Side-chain chemistry of a minibinder against a bacterial peroxiredoxin

A surface that mixes charged and greasy groups asks a binder to cover the nonpolar patches without stranding the charges beside them. The site on this bacterial thioredoxin-dependent peroxiredoxin poses that problem, with lysines and an arginine lying among prolines, methionines and aromatic rings. All structures and binding changes here come from a computational model of the interface, and none is measured.

Target sequence: MLEIGMKAPEFTLPNQDGEEVSLADYRGKKVILYFYPKDDTPGCTSQACGFTQLYPDIKEKGAEIIGISKDSVKSHKKFAEKYNLTFTLLADTETKVAEAYDVWKEKSMFGKKYMGIVRTTYLIDEEGVIIKVFDQVNAAKNPEEMLDNLS

Starting binder: MDIDDAIEWMFEIIFDIEENDGKPSPETRKKIRELIVQIDQLLEEAKDNKEDKEFLRKLKKFAKRLLQ

The two are predicted to dock like this:
Amino acid sequence: MLEIGMKAPEFTLPNQDGEEVSLADYRGKKVILYFYPKDDTPGCTSQACGFTQLYPDIKEKGAEIIGISKDSVKSHKKFAEKYNLTFTLLADTETKVAEAYDVWKEKSMFGKKYMGIVRTTYLIDEEGVIIKVFDQVNAAKNPEEMLDNLS
Amino acid sequence: MDIDDAIEWMFEIIFDIEENDGKPSPETRKKIRELIVQIDQLLEEAKDNKEDKEFLRKLKKFAKRLLQ
Repeated sequence: MLEIGMKAPEFTLPNQDGEEVSLADYRGKKVILYFYPKDDTPGCTSQACGFTQLYPDIKEKGAEIIGISKDSVKSHKKFAEKYNLTFTLLADTETKVAEAYDVWKEKSMFGKKYMGIVRTTYLIDEEGVIIKVFDQVNAAKNPEEMLDNLS
Repeated sequence: MDIDDAIEWMFEIIFDIEENDGKPSPETRKKIRELIVQIDQLLEEAKDNKEDKEFLRKLKKFAKRLLQ
């Protein structure tokens, strides 16, 4: 995991509408940057819906939400439409951003090894510095956890 | 649903069980039963892919043990 006090690695990735979004665009606001394994699984859906529900309160506290997975722009669009998600989802299809944030890890099931995202949330301050790290988060609880940590 | 989705779903179930003192909650039990249905669908879709079928059978067996 990246550490508190580090400059958050910069990125530019397409959102669910195919528009490029850069982390640098968010200077002046805190950013809840979360990495999730895959669109439209129960845990990832619960996390995204929870963030959507809390997004007005999160914005009132001066923060924005960015969700990142390796799913395509098209997948993110379907996911956002299906569940009426109102925050930004970014397509990291080459996993370069997940690697830069140290969340792209080897997993194993029944001796079969594969790479995947460890569910992780970073809180990034108004100047692009990591101020909190939440690794291996509980998907259902993380949205309220993040709102509480903005106080 | 594909095999990668089923794998991620299984990891979520395992995490939920660990957070619930090693026992699946009623909600987690529902997720396990739904996953088993999806694994059976994937087994039918795998046709002659022996490697996928072997993996899916192991995944199904593990999912059933979590319900016990």

The binder has 68 residues and meets the target mainly through its first and third helices. Each design makes changes in the template, the best binder so far, and is compared with it.

The first design combines p.Glu12Val and p.Lys58Trp, and predicted binding is much weaker. In the template, Glu12 on the first helix forms a salt bridge with target Arg119 and hydrogen bonds to Thr41 and the Gly43 backbone, while Lys58 on the third lies against target Phe110. Valine can make none of those polar links, a plausible cause, though the bulky tryptophan may contribute. No reliable pose emerges.

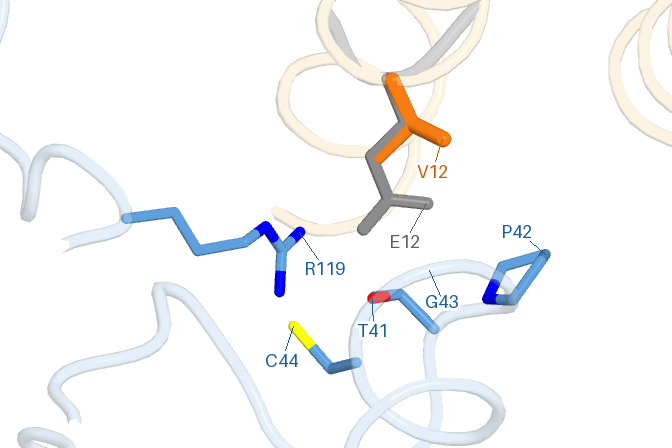
The p.Glu12Val variant overlaid on the template pose near target Thr41, Gly43 and Arg119, with the old side chain gray, the new one orange and target residues blue. Each close-up shows one of several predicted models, with close polar atoms joined by dashes; the text goes by what most predictions agree on, which may be fewer bonds.

With p.Phe15Tyr and p.Glu19Ile, both in the first helix, predicted affinity is essentially unchanged. Phe15 rests on target Val137 and Asn138; tyrosine adds hydrogen bonds to the Val137 and Ala139 backbone. Isoleucine gives up the hydrogen bond from Glu19 to target Asn138 and only grazes the surface, so the effects may cancel.

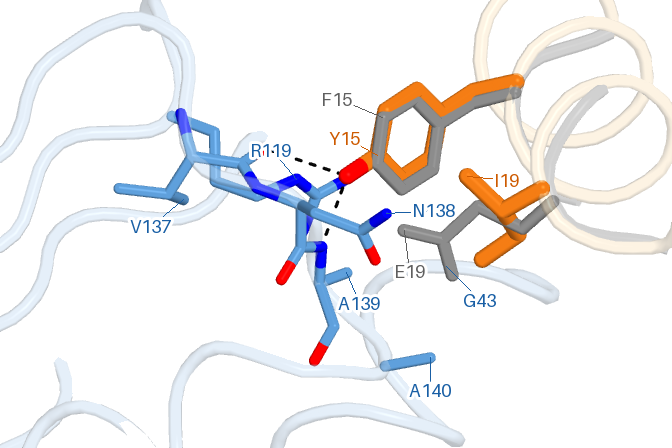
Changes p.Phe15Tyr and p.Glu19Ile near target Val137, Asn138 and Ala139, with the old binder overlaid on the new pose.

The calculation is similarly indifferent to p.Asp5Gln with p.Phe11Tyr. Glutamine trades a salt bridge to target Lys38 for a hydrogen bond to the Asp39 backbone. Tyrosine keeps the phenylalanine's contacts with target Lys107, Met109 and Tyr114 and bonds to the Ser108 backbone, without a net benefit.

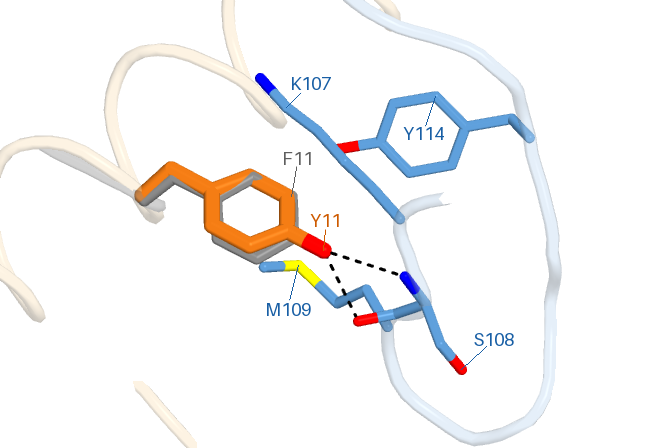
Change p.Phe11Tyr beside target Lys107, Ser108, Met109 and Tyr114.

Pairing p.Phe11Ala with p.Phe15Tyr leaves predicted binding about level. Alanine scarcely reaches target Met109 and Tyr114, which the ring covers in the template, while Tyr15 again bonds to the target's Ala139 backbone. Either the ring at position 11 is dispensable or the tyrosine compensates.

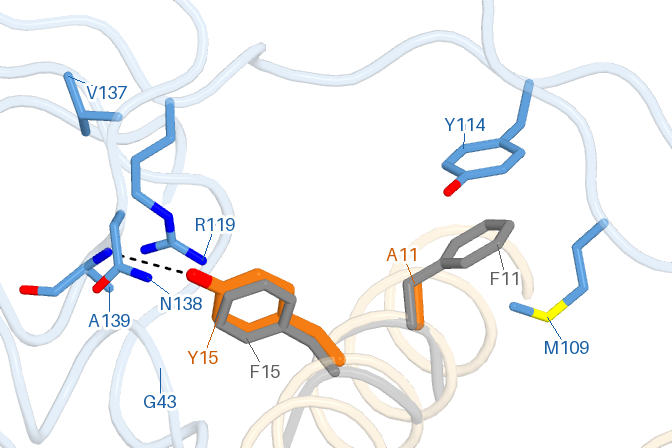
Changes p.Phe11Ala and p.Phe15Tyr near target Met109, Tyr114 and Ala139, with the old binder overlaid on the new pose.

The changes p.Trp9Phe and p.Leu59Thr are expected to reduce affinity. Trp9 in the first helix covers target Pro42, and Leu59 in the third meets target Phe110. Both replacements offer less nonpolar surface, but without a dependable pose neither can be singled out.

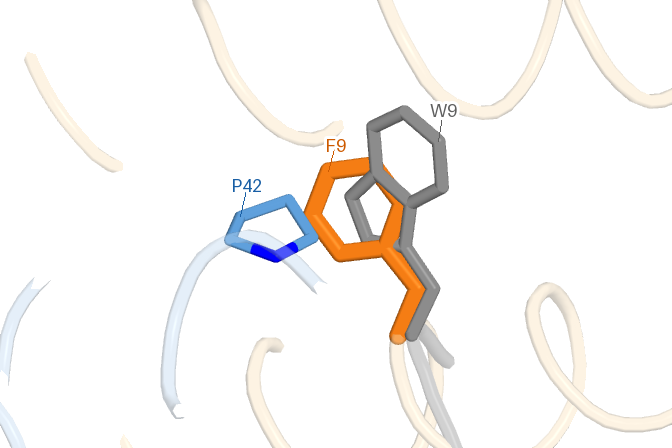
Change p.Trp9Phe beside target Pro42.

For p.Glu8Arg with p.Glu12Phe, the predicted loss is large. Glu8 in the first helix lies against target Pro37 and pairs with Lys107, as Glu12 does with Arg119. The model cannot place this binder with confidence, probably because both salt bridges are removed and arginine brings a positive charge toward a lysine.

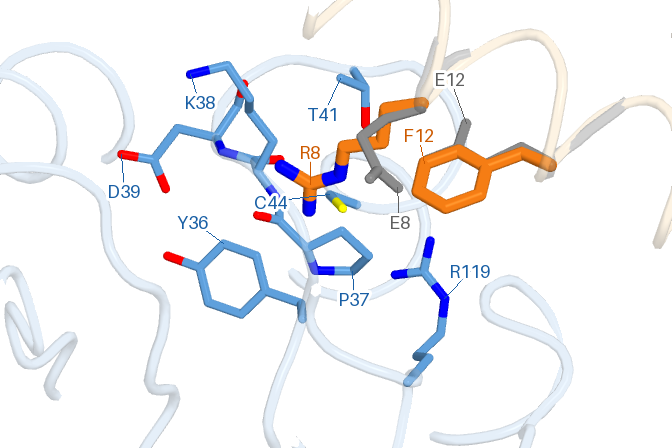
The variant with p.Glu8Arg and p.Glu12Phe overlaid on the template pose near target Pro37, Lys38, Thr41 and Arg119.

A design carrying p.Glu8Gly and p.Phe62Trp is strongly disfavored by the calculation. Glycine removes the charge facing target Lys107 and tends to loosen a helix, while tryptophan enlarges a third-helix ring that sits against target Phe110. Either could explain why the pose becomes uncertain.

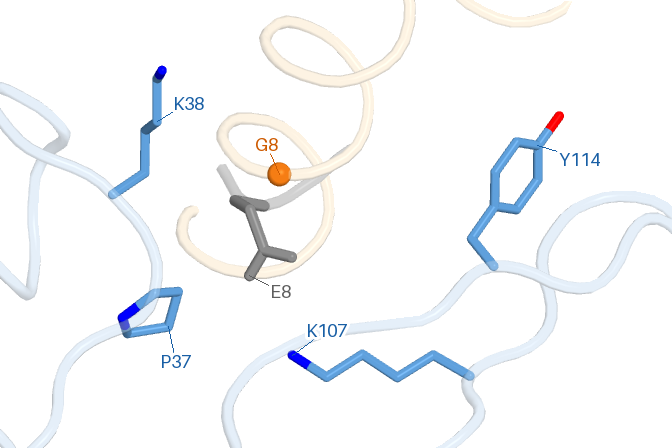
Change p.Glu8Gly near target Pro37, Lys107 and Tyr114.

Predicted binding is weaker with p.Glu8Gln and p.Leu59Ile. Glutamine has roughly the shape of glutamate but cannot form its salt bridge to target Lys107, which suggests that the charge matters. Isoleucine also alters the branching next to target Phe110, however, and no trustworthy pose separates the effects.

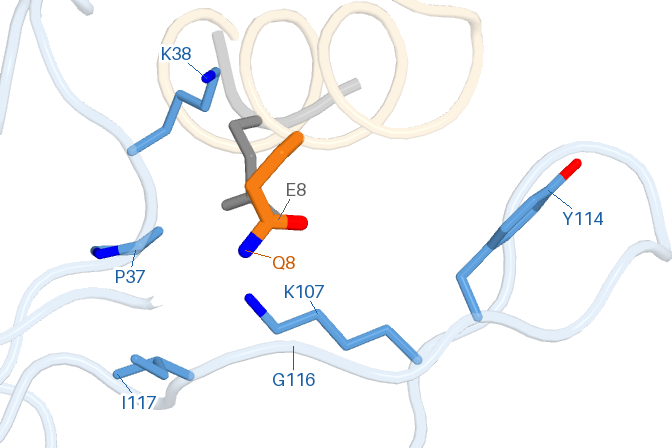
Change p.Glu8Gln near target Pro37, Lys107 and Tyr114.

The combination of p.Glu8Asp and p.Glu27Lys gives a predicted gain. The shorter aspartate keeps the salt bridge to target Lys107 and now lies against Tyr114, hydrogen bonding to it. Binder Asp4 gains a salt bridge to target Lys112, although binder Phe11 loses contact with Tyr114. Position 27, in the second helix, has no lasting target contact with either residue, so the aspartate is the likelier contributor. This design becomes the template.

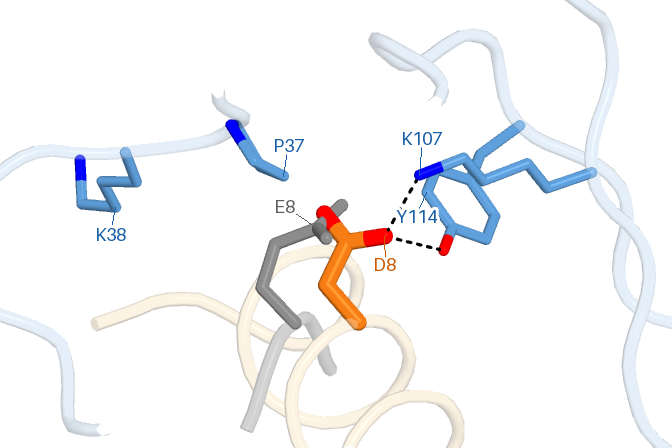
Change p.Glu8Asp near target Pro37, Lys107 and Tyr114.

Introducing p.Ile14Val and p.Lys58Gln is expected to reduce affinity sharply. Valine loses the first-helix isoleucine's faint contact with target Met109, glutamine lies against target Phe110 as lysine does, and binder Asp4 loses its salt bridge to Lys112. These modest shifts do not readily explain so large an effect.

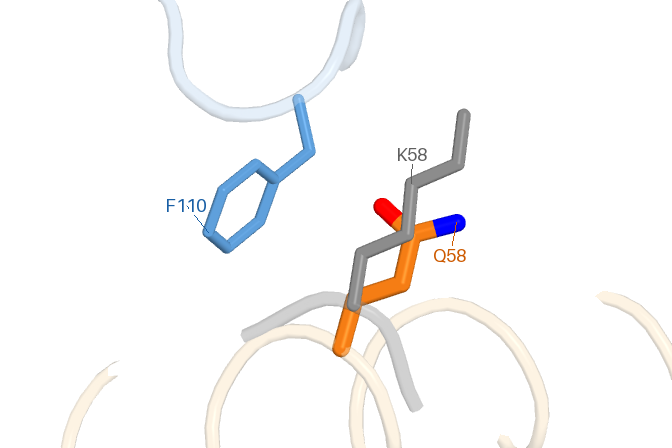
Change p.Lys58Gln beside target Phe110.

With p.Asp4Met and p.Asp8Arg, predicted binding is far weaker. The template's aspartates pair with target Lys112 and Lys107, respectively, and both touch Tyr114. Replacing them with a neutral and a positive side chain presumably spoils this charge match, and no credible pose is found.

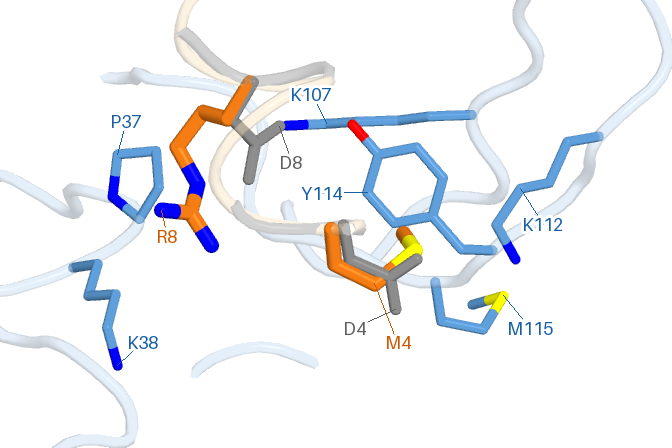
The variant with p.Asp4Met and p.Asp8Arg overlaid on the template pose near target Lys107, Lys112 and Tyr114.

The calculation favors p.Ile7Met with p.Lys31His. Methionine in the first helix meets the same target residues as isoleucine, Met109, Lys112 and Tyr114, and histidine in the second stays against target Pro42. Binder Phe11 regains Tyr114, while Asp4 loses its salt bridge. The flexible methionine may fit this patch more closely, but its effect is not isolated. Both changes enter the template.

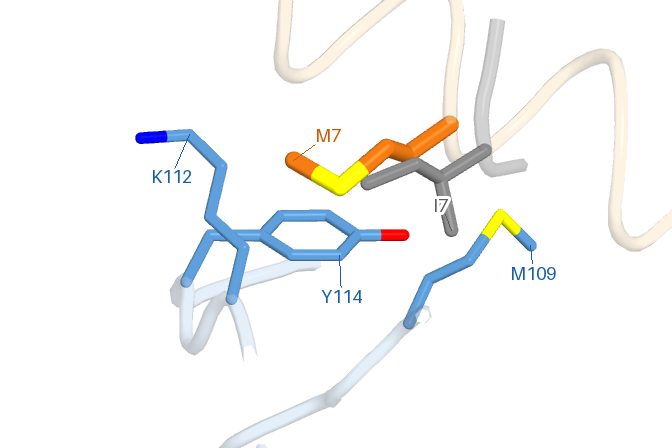
Change p.Ile7Met against target Met109, Lys112 and Tyr114.

Little happens to predicted affinity with p.Asp4Asn and p.His31Asp. Asparagine still touches target Tyr114, and aspartate still touches target Pro42. Position 4 has no salt bridge in this template, which may explain why its charge can go.

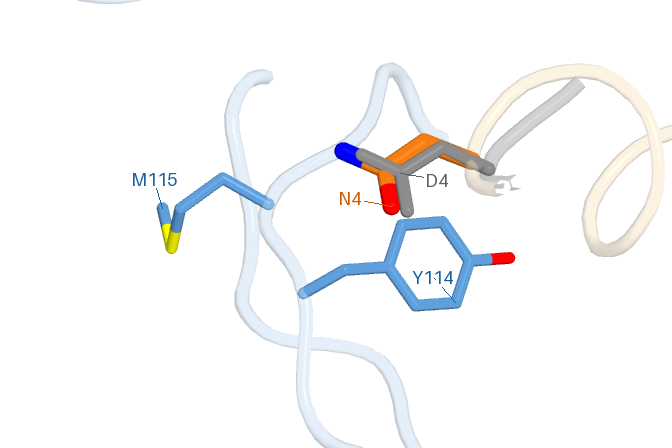
Change p.Asp4Asn near target Tyr114 and Met115.

A design with p.Asp8Glu and p.Phe11Lys shows a predicted loss. Glutamate preserves the links to target Lys107 and Tyr114, and lysine keeps the ring's contacts with Met109 and Tyr114 while bonding to the Ser108 backbone. Since alanine is tolerated at position 11 in an earlier design, lysine's positive charge near target Lys107 is a likelier problem than the missing ring. Undoing the aspartate may also contribute.

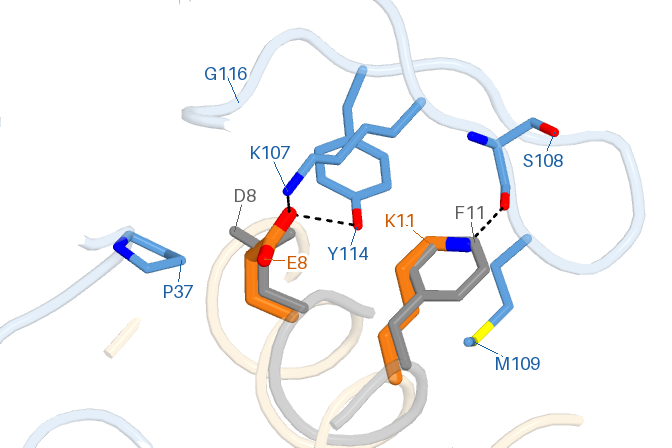
Changes p.Asp8Glu and p.Phe11Lys near target Lys107, Ser108, Met109 and Tyr114.

The pair p.Glu19Gln and p.Leu59Lys is heavily disfavored by the calculation, and its pose is unresolved. Glu19 now forms a salt bridge with target Lys141 as well as bonding to Asn138, and Leu59 lightly touches target Met109 and Phe110. Glutamine forfeits the bridge, and lysine puts a charge beside a greasy patch. The earlier tolerance of isoleucine at position 19 points tentatively to the lysine.

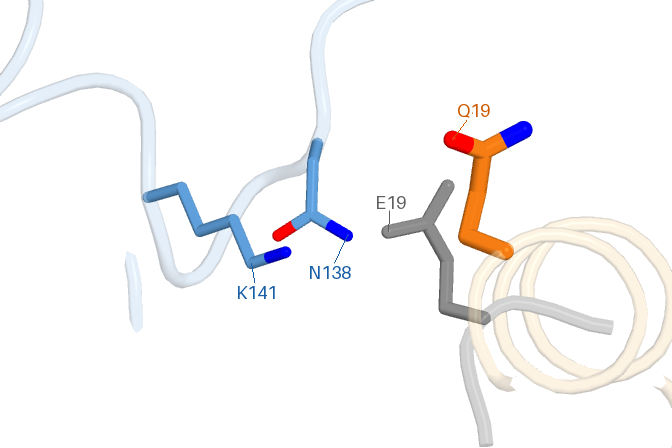
Change p.Glu19Gln near target Asn138 and Lys141.

Predicted binding is stronger with p.Met1Phe and p.Glu12Asp. Aspartate retains the salt bridge to target Arg119, and the terminal phenylalanine brushes target Lys38 and Thr41, where methionine has no stable contact. Binder Trp9 also gains contact with Thr41. A shorter acid may let the helix sit closer, though the changes are not separated. The template takes both.

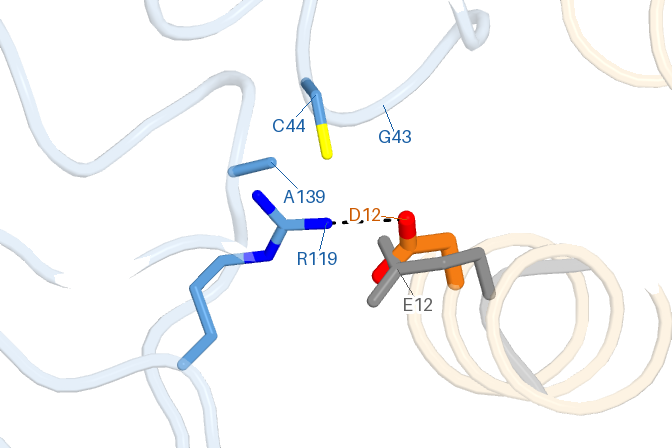
Change p.Glu12Asp near target Gly43, Cys44 and Arg119.

Together, p.Asp21Gly and p.Leu59Met make no clear difference to predicted affinity. Position 21 lies in a loop and has no persistent target contact. Methionine settles against target Phe110 more fully than leucine and keeps the position nonpolar. A new salt bridge from binder Asp5 to target Lys70 brings no evident advantage.

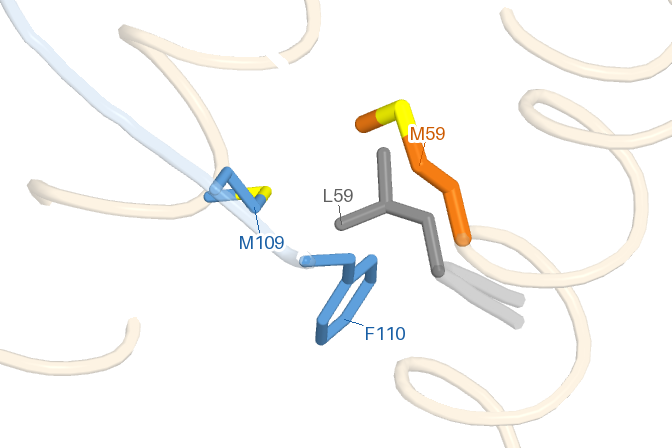
Change p.Leu59Met beside target Met109 and Phe110.

The third-helix changes p.Asp52Glu and p.Lys58Arg are neutral in the calculation. Glutamate loses a marginal contact with target Lys112, while arginine makes fuller contact than lysine with target Phe110. Both conserve charge at what appears to be the rim of the interface.

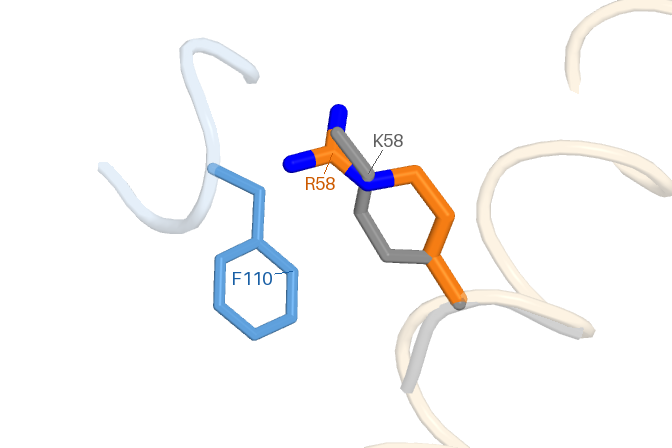
Change p.Lys58Arg beside target Phe110.

The best design overall carries p.Met1Phe, p.Ile7Met, p.Glu8Asp, p.Glu12Asp, p.Glu27Lys and p.Lys31His. Its predicted binding is much stronger than that of the starting binder, and its interface is modelled with confidence.

Final binder: FDIDDAMDWMFDIIFDIEENDGKPSPKTRKHIRELIVQIDQLLEEAKDNKEDKEFLRKLKKFAKRLLQ

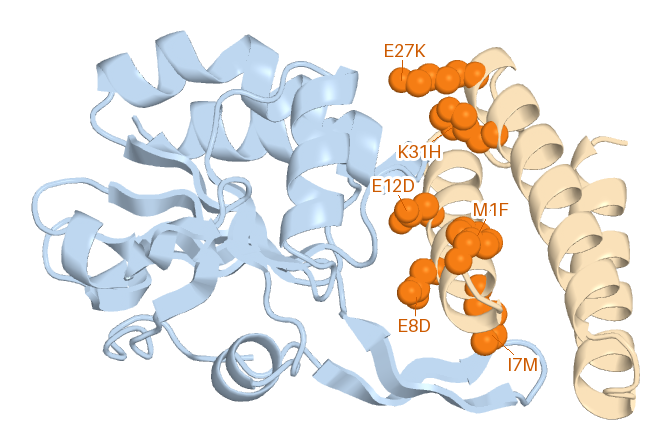
The final complex, with the target pale blue, the binder pale orange and the side chains that differ from the start as orange spheres.

The predictions favor, above all, acidic side chains at binder positions 8 and 12, facing target Lys107 and Arg119. Aspartate serves in the best design at both, and at position 8 it also bonds to target Tyr114. Asp5 and Glu19 add salt bridges to target Lys38 and Lys141, but appear more replaceable.

Around these charges, the favored design provides nonpolar cover: Met7, Met10 and Phe11 over the target's Met109 and Tyr114 patch, Trp9 on Thr41 and Pro42, and Phe55 and Phe62 on Phe110. Binder position 59 accommodates leucine or methionine, and position 58 lysine or arginine, while positions 4, 15 and 31 allow some variety.

Because the changes come in pairs, individual assignments remain inferences. The predictions argue most consistently against removing or reversing the charge at position 8 or removing it at 12, and more tentatively against lysine at 11, polar side chains at 59, and the pairing of a shorter residue at 14 with an uncharged one at 58.